# Substitutions in a minibinder against bacterial 5-formyltetrahydrofolate cyclo-ligase

An exposed helix that mixes aliphatic and charged side chains poses an awkward problem: a binder has to cover the hydrocarbon while leaving the charges either paired or in water. The site on bacterial 5-formyltetrahydrofolate cyclo-ligase considered here was of this kind, formed by the N-terminal helix and a neighboring segment from much later in the chain.

Target sequence: MNNFDKKVLRNILFTKRLRFSKKFITQVSQEITRKILSVREFADKKAFCLYLPINNEVDTRDIIDDLLQKKANIFVPAFSKKYDDYSFAKFTSWQDLEEGPKGILQPQIIEPFDSSLIEVAILPGLAFSKSGVRLGYGKGVFDKLLSKSKALRIGLAYDFQIVDEIPQEKHDLNMNLVVTEEKVYRMKKNDKICGQDFIYCRIV

Starting minibinder: MSKFLKMYKKIVKDSDGEELEVLVFVFKDGDNIEVYVADRNDEDGFDKVVYDESTGEFDTSEVSEEYRDVYEDLAKEVVKEVLQ

Structure prediction before any mutation:
Amino acid sequence: MNNFDKKVLRNILFTKRLRFSKKFITQVSQEITRKILSVREFADKKAFCLYLPINNEVDTRDIIDDLLQKKANIFVPAFSKKYDDYSFAKFTSWQDLEEGPKGILQPQIIEPFDSSLIEVAILPGLAFSKSGVRLGYGKGVFDKLLSKSKALRIGLAYDFQIVDEIPQEKHDLNMNLVVTEEKVYRMKKNDKICGQDFIYCRIV
Amino acid sequence: MSKFLKMYKKIVKDSDGEELEVLVFVFKDGDNIEVYVADRNDEDGFDKVVYDESTGEFDTSEVSEEYRDVYEDLAKEVVKEVLQ
């Protein structure tokens, strides 16, 4: 699969996901939330980054609410006008959000943050391979923000987004886990792809 | 629930007899097998054929008129392969 084939795959999966009803998204996202909150690697962590969903992505609201209740530190990508680039911004409240680029909500106040402190990163994507390769929207925001992070990387997806193979680019981050409404996919580490933490990839 | 089944690279002939390279992505969604077809020379869109396993019928209403017969035949081939 070359770069043209990836573009076609992105287009098909994006369009298919946009046809989901609000009811379906809510129901399936609640099941995904139940699965991710029961994952051992998620427990006892205190510093998380997550996405705020757009375009029928898996809803992270209940995950964020659970983390707020546990008084975890929550970070989301936000565009910083000061640095003319994305950084992590601390999420403290649903009431403190503003509209950022392309209508994506973000915290109003963006303070410097050492991303090496993030323990778990929850990432969106258009597709994930069974080897943990993520096909994003093509801008690489999460890949850049997490490039030097040792965080456990968890992809959230609907099960139809799990495909056989996706060619990996040099700067692409591999997932350690992908959670769908059907399964928790645990990625088998290999020497070239899985980063620092080794987790056996299996269908659970 | 929807699930990805397989991707194919296929060559078909259009109505003028010219060869057309297509990408085919196959999903299962309940009783439906959805066959997405993208022309590799036209990255702006794709067409969709739906096979209803409960009725045995192919729905080509989301296929451009020019390719309707070609992509229905392709979908029949592909559905047969994934159901084996």

All structures and effects described here were predicted by a model, and however plausible, none was checked by experiment.

The starting binder laid a β-sheet against the helix. Its Leu23, Phe25, Phe27, Tyr36 and Ala38 covered the target's Val8, Leu9, Ile12 and Leu13, with salt bridges around the rim. Each variant carried one substitution in the binder and was compared with its parent, the best design up to that point.

## Lys48→Leu

Lys48, on the binder's fourth strand, sat near another positive charge, the target's Arg19. The calculation was indifferent to leucine here, and the parent was kept. Leu48 removed the like-charge pairing but only grazed the arginine, which suggests that the repulsion had cost little.

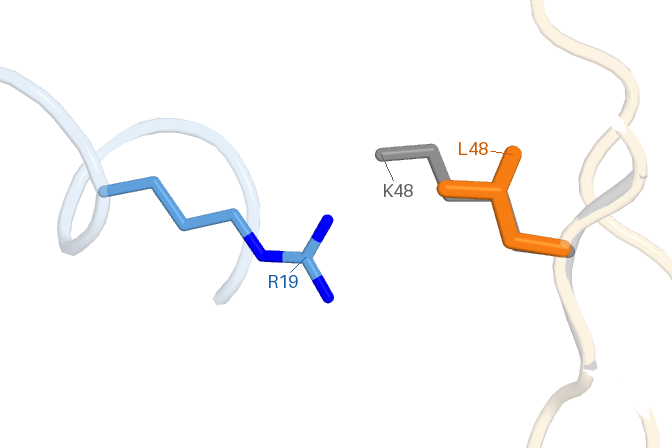
Lys48→Leu beside target Arg19, with the old side chain in gray, the new one in orange and the target in blue. Only one of the repeated predictions is pictured each time, with dashes for its possible hydrogen bonds; the text goes by what most predictions agree on, which may be fewer bonds.

## Lys9→Asn

On the first strand, Lys9 formed a salt bridge with target Asp5. Asparagine was favored by the calculation, and this variant became the parent. Asn9 made no lasting contact with the target, and binder Glu43 stopped packing against target Phe4. The contacts do not explain the gain, but the salt bridge was evidently dispensable.

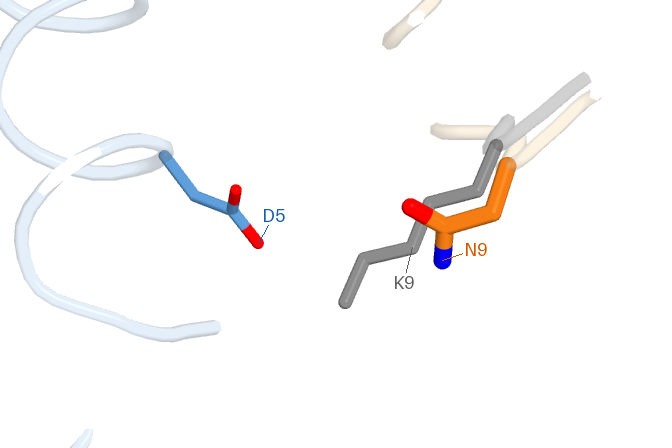
Lys9→Asn, shown with target Asp5.

## Asp39→Glu

Asp39, on the third strand, only brushed target Phe4. The calculation disfavored the longer acid, so aspartate stayed. Glu39 found no stable partner, and binder Leu23 and Arg40 lost their packing against target Phe4, although binder Glu43 regained it and binder Met7 reached target Met1. The extra methylene may have acted indirectly, by unsettling its neighbors.

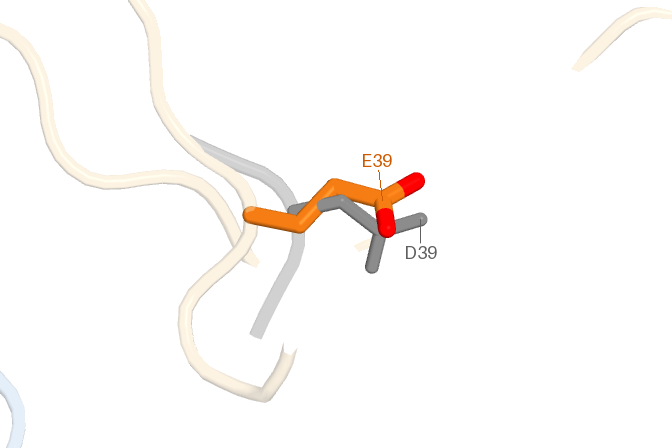
Asp39→Glu, with no target residue near enough to be drawn.

## Phe46→His

From a binder loop, Phe46 lay across the target's Asn11, Ile12 and Thr15. The histidine variant was disfavored and set aside. Of those partners, His46 kept only Ile12. The imidazole may have suited this spot poorly, though the lost contacts alone need not have been the cause.

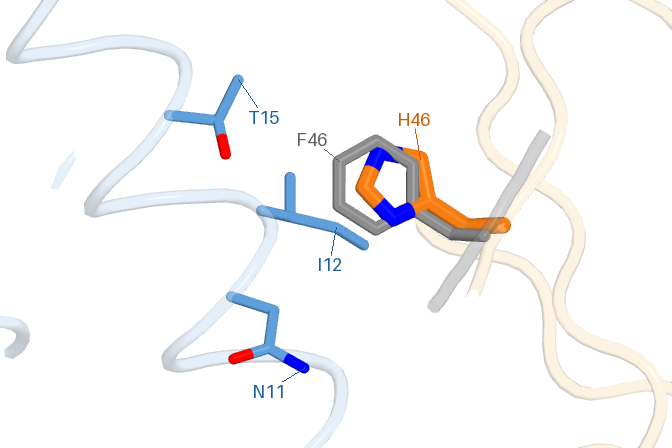
Phe46→His against target Asn11, Ile12 and Thr15.

## Arg40→His

Arg40, also in a loop, both packed against target Phe4 and paired with target Asp5. Its replacement by histidine was disfavored by the calculation and was not kept. His40 had no salt bridge and scarcely reached Phe4, which also lost its contact with binder Leu23 while gaining one with binder Glu43. A short, mostly neutral ring probably could not supply arginine's combination of reach and charge.

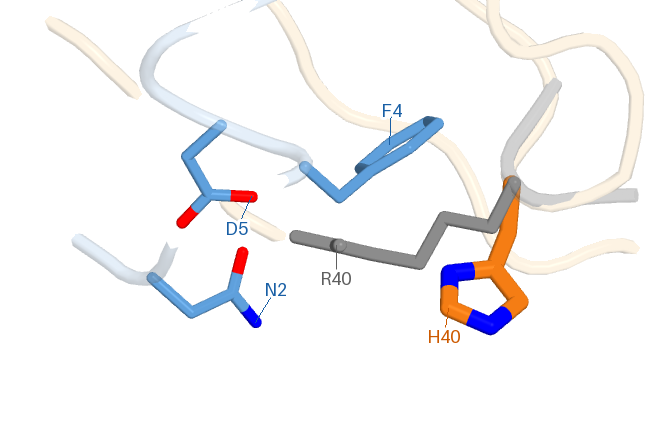
Arg40→His with target Asn2, Phe4 and Asp5.

## Ala38→Val

The methyl group of Ala38, on the third strand, rested on target Val8. The calculation strongly disfavored valine, and alanine was retained. Val38 touched the same residue and acquired no new partner. Most likely the sheet and helix were too close here to accept a branched side chain comfortably.

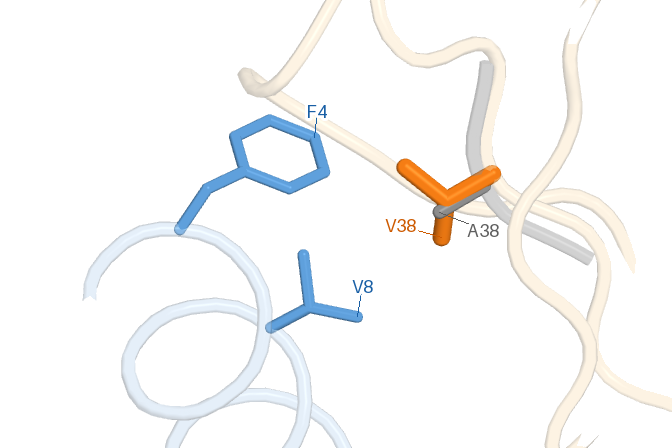
Ala38→Val opposite target Phe4 and Val8.

## Leu23→Val

In the parent, Leu23 on the second strand contacted the target's Phe4, Asp5 and Val8. Valine was favored and carried forward. Val23 itself touched only Asp5, but binder Phe25 now reached that residue too, and binder Met7 packed against target Met1. The losses included a backbone hydrogen bond between binder Ser2 and target Phe160. A shorter, β-branched residue suits a strand, and it may have let neighboring side chains settle closer to the helix.

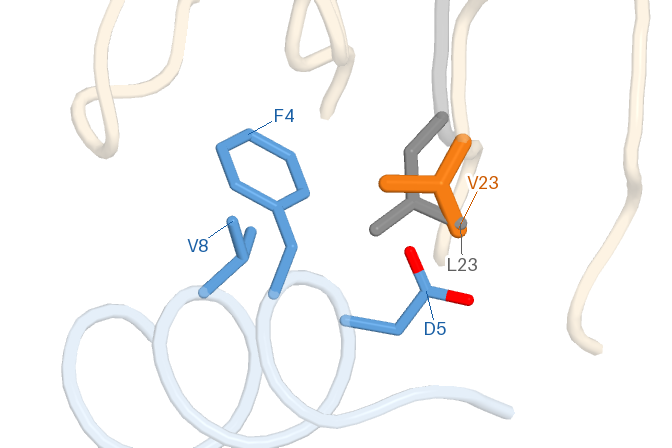
Leu23→Val with target Phe4, Asp5 and Val8.

## Asp39→Ser

Asp39 still made only glancing contact with target Phe4. Serine was neither favored nor disfavored, leaving the parent in place. Ser39 was just as peripheral, although binder Phe25 picked up target Met1. The charge at this position therefore seemed unnecessary, and glutamate's earlier penalty more plausibly came from its length.

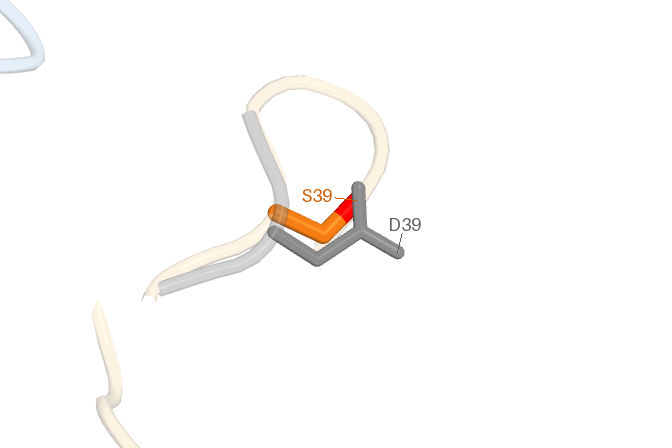
Asp39→Ser, with no target residue within drawing distance.

## Lys48→Trp

Lys48, still close to target Arg19, was exchanged for tryptophan. The calculation showed no real preference, and lysine remained. Like leucine before it, the indole hardly met the arginine, so added bulk apparently found nothing useful to cover.

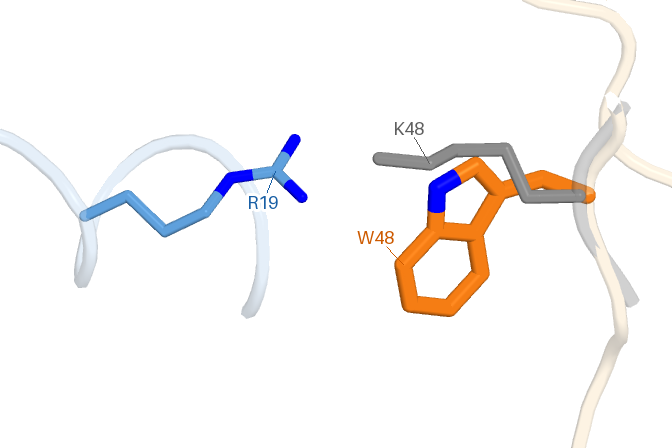
Lys48→Trp near target Arg19.

## Asp44→Gln

The loop residue Asp44 packed against target Lys7 and formed a salt bridge with it. Glutamine came out about level with the parent and was not adopted. Gln44 had no persistent target contact, implying that this ion pair contributed little, perhaps because water competes well for charges at the rim.

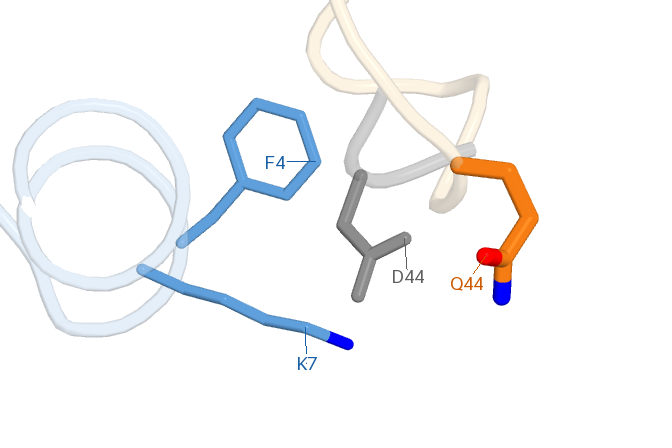
Asp44→Gln with target Phe4 and Lys7.

## Val23→Ser

Val23 packed against target Asp5 from the second strand. Serine in its place was disfavored by the calculation, so valine stayed. Ser23 did form a hydrogen bond to Asp5, but this presumably failed to repay the loss of valine's nonpolar bulk and strand preference.

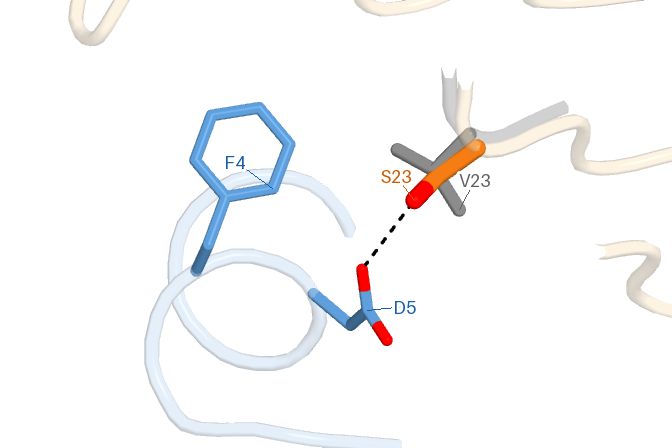
Val23→Ser next to target Phe4 and Asp5.

## Met1→Phe

At the binder's N-terminus, Met1 touched the target's Phe24 and Glu181. Phenylalanine made no appreciable difference to the calculation and was dropped. The new ring kept only the contact with Phe24, and the chain end may have been too mobile to act as an anchor.

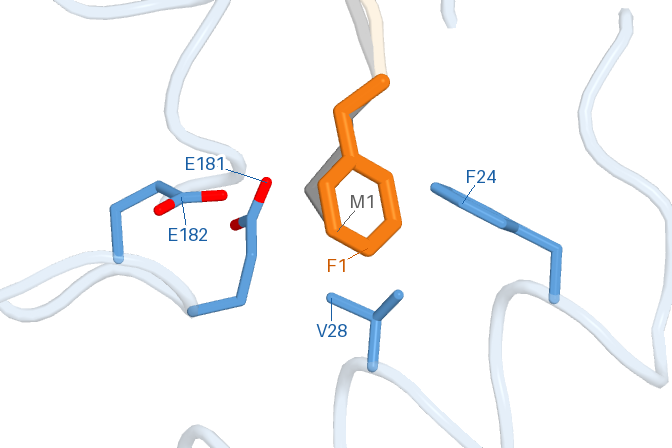
Met1→Phe with target Phe24, Val28, Glu181 and Glu182.

## Phe27→Trp

Phe27, on the second strand, lay against the target's Ile12, Leu13 and Lys16. The calculation favored tryptophan, making this variant the new parent. Trp27 kept those contacts, extended to target Leu9 and Phe160, and hydrogen-bonded to the backbone of Phe160. Binder Phe25 also gained target Met1. The larger ring probably helped by bridging the helix and the adjacent segment, with an indole NH that phenylalanine could not offer.

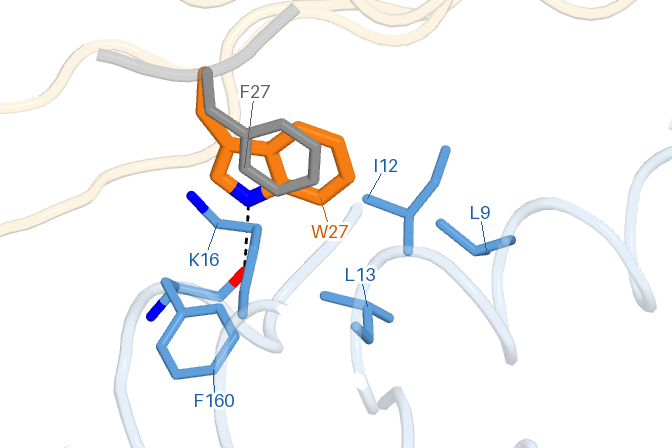
Phe27→Trp among target Leu9, Ile12, Leu13, Lys16 and Phe160.

## Glu34→Asp

From the third strand, Glu34 formed a salt bridge with target Lys16. Shortening it to aspartate left the prediction essentially unchanged, and the parent stood. Asp34 fell almost out of reach of the lysine, so this ion pair also appeared to matter little.

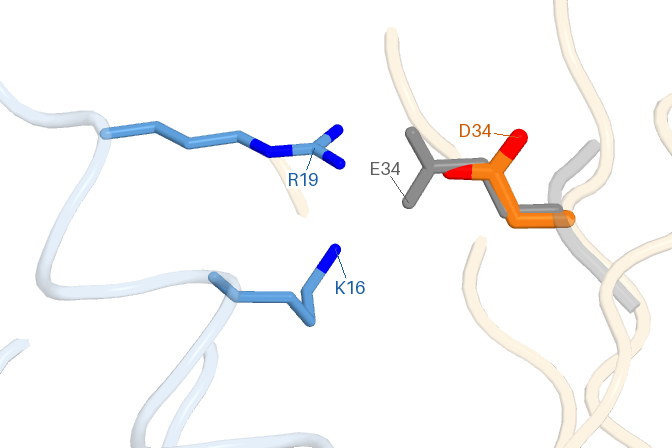
Glu34→Asp with target Lys16 and Arg19.

## Phe46→Asn

Phe46 still spanned target Asn11, Ile12 and Thr15. The calculation treated asparagine as roughly equivalent, and phenylalanine was kept. Asn46 touched only Ile12, and some packing elsewhere disappeared, including that of binder Tyr36 against target Lys16. Histidine had shrunk to the same footprint in an earlier parent and been disfavored, so coverage alone could not account for the two outcomes.

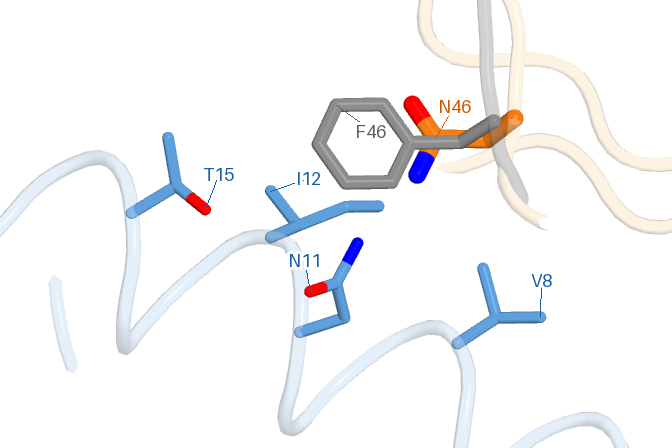
Phe46→Asn facing target Val8, Asn11, Ile12 and Thr15.

## Asn9→Asp

Asn9 lay at the very edge of contact with target Asp5. Aspartate proved neutral in the calculation and was not carried forward. It put two negative charges close together, while binder Ser2 and Trp27 lost their packing against target Phe160 and binder Asp44 lost its bridge to target Lys7. Why these changes cost so little was not clear from the contacts.

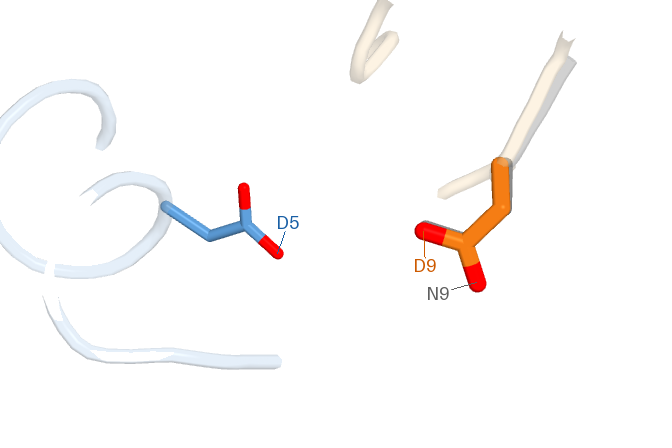
Asn9→Asp alongside target Asp5.

## Phe46→Ile

The ring of Phe46, over target Asn11, Ile12 and Thr15, was replaced by isoleucine. Neither residue was clearly favored, and the parent was unchanged. Ile46 packed against target Val8 and Ile12, while binder Tyr36 let go of target Lys16 and binder Asp44 of target Lys7. The loop seemed able to reach Ile12 with quite different side chains.

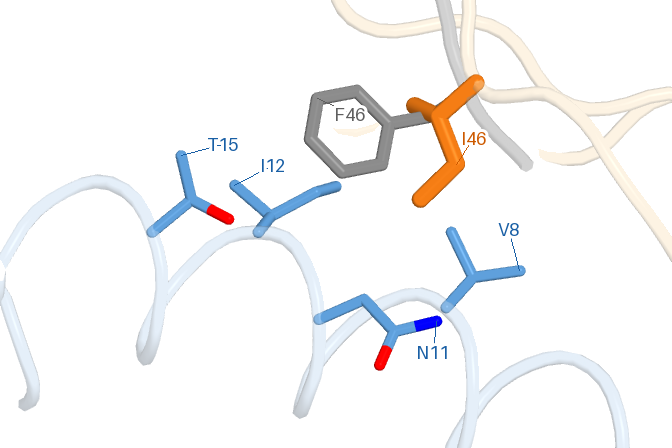
Phe46→Ile with target Val8, Asn11, Ile12 and Thr15.

## The design with Lys9→Asn, Leu23→Val and Phe27→Trp

The best design combined these three substitutions. It was strongly favored over the starting binder by the calculation, and its interface was predicted with confidence.

Final sequence: MSKFLKMYNKIVKDSDGEELEVVVFVWKDGDNIEVYVADRNDEDGFDKVVYDESTGEFDTSEVSEEYRDVYEDLAKEVVKEVLQ

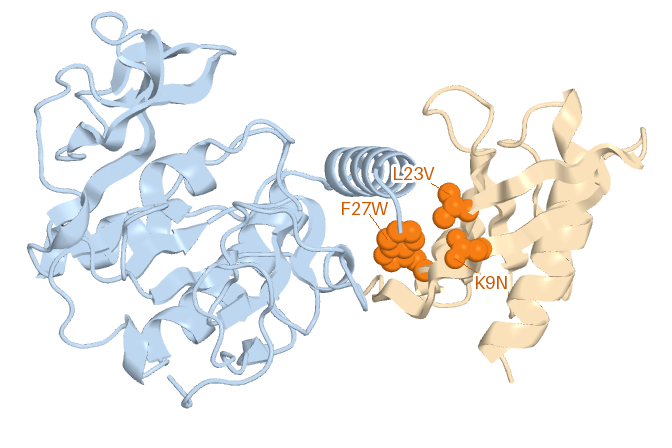
The final complex, with the target in pale blue, the binder in pale orange and the side chains from Lys9→Asn, Leu23→Val and Phe27→Trp as orange spheres.

## What this target wants from a binder

The predictions favored a sheet that covered the target's Val8, Leu9, Ile12 and Leu13 with aromatic side chains. Tryptophan was preferred at binder position 27, where it also reached the backbone of target Phe160. Binder Phe25 and Tyr36 completed this core, and binder Ser2, Lys3 and Phe4 engaged the target segment from Asp159 to Asp164, though none of these five was varied.

Toward the start of the target helix, size appeared to matter most. The calculation preferred a compact, nonpolar valine at binder position 23 over leucine or serine, a small alanine at 38, and a long, charged arginine at 40 to meet target Phe4 and Asp5. At binder position 9, asparagine was favored over lysine, with aspartate about as good as asparagine.

The substitution most clearly to be avoided was valine at binder position 38, followed by histidine at 40 or 46, glutamate at 39 and serine at 23. Position 46 otherwise accepted phenylalanine, isoleucine or asparagine, and the substitutions tried at 1, 34, 44 and 48 made little difference. Predicted binding seemed to depend more on a close fit along the helix than on most of the salt bridges around it.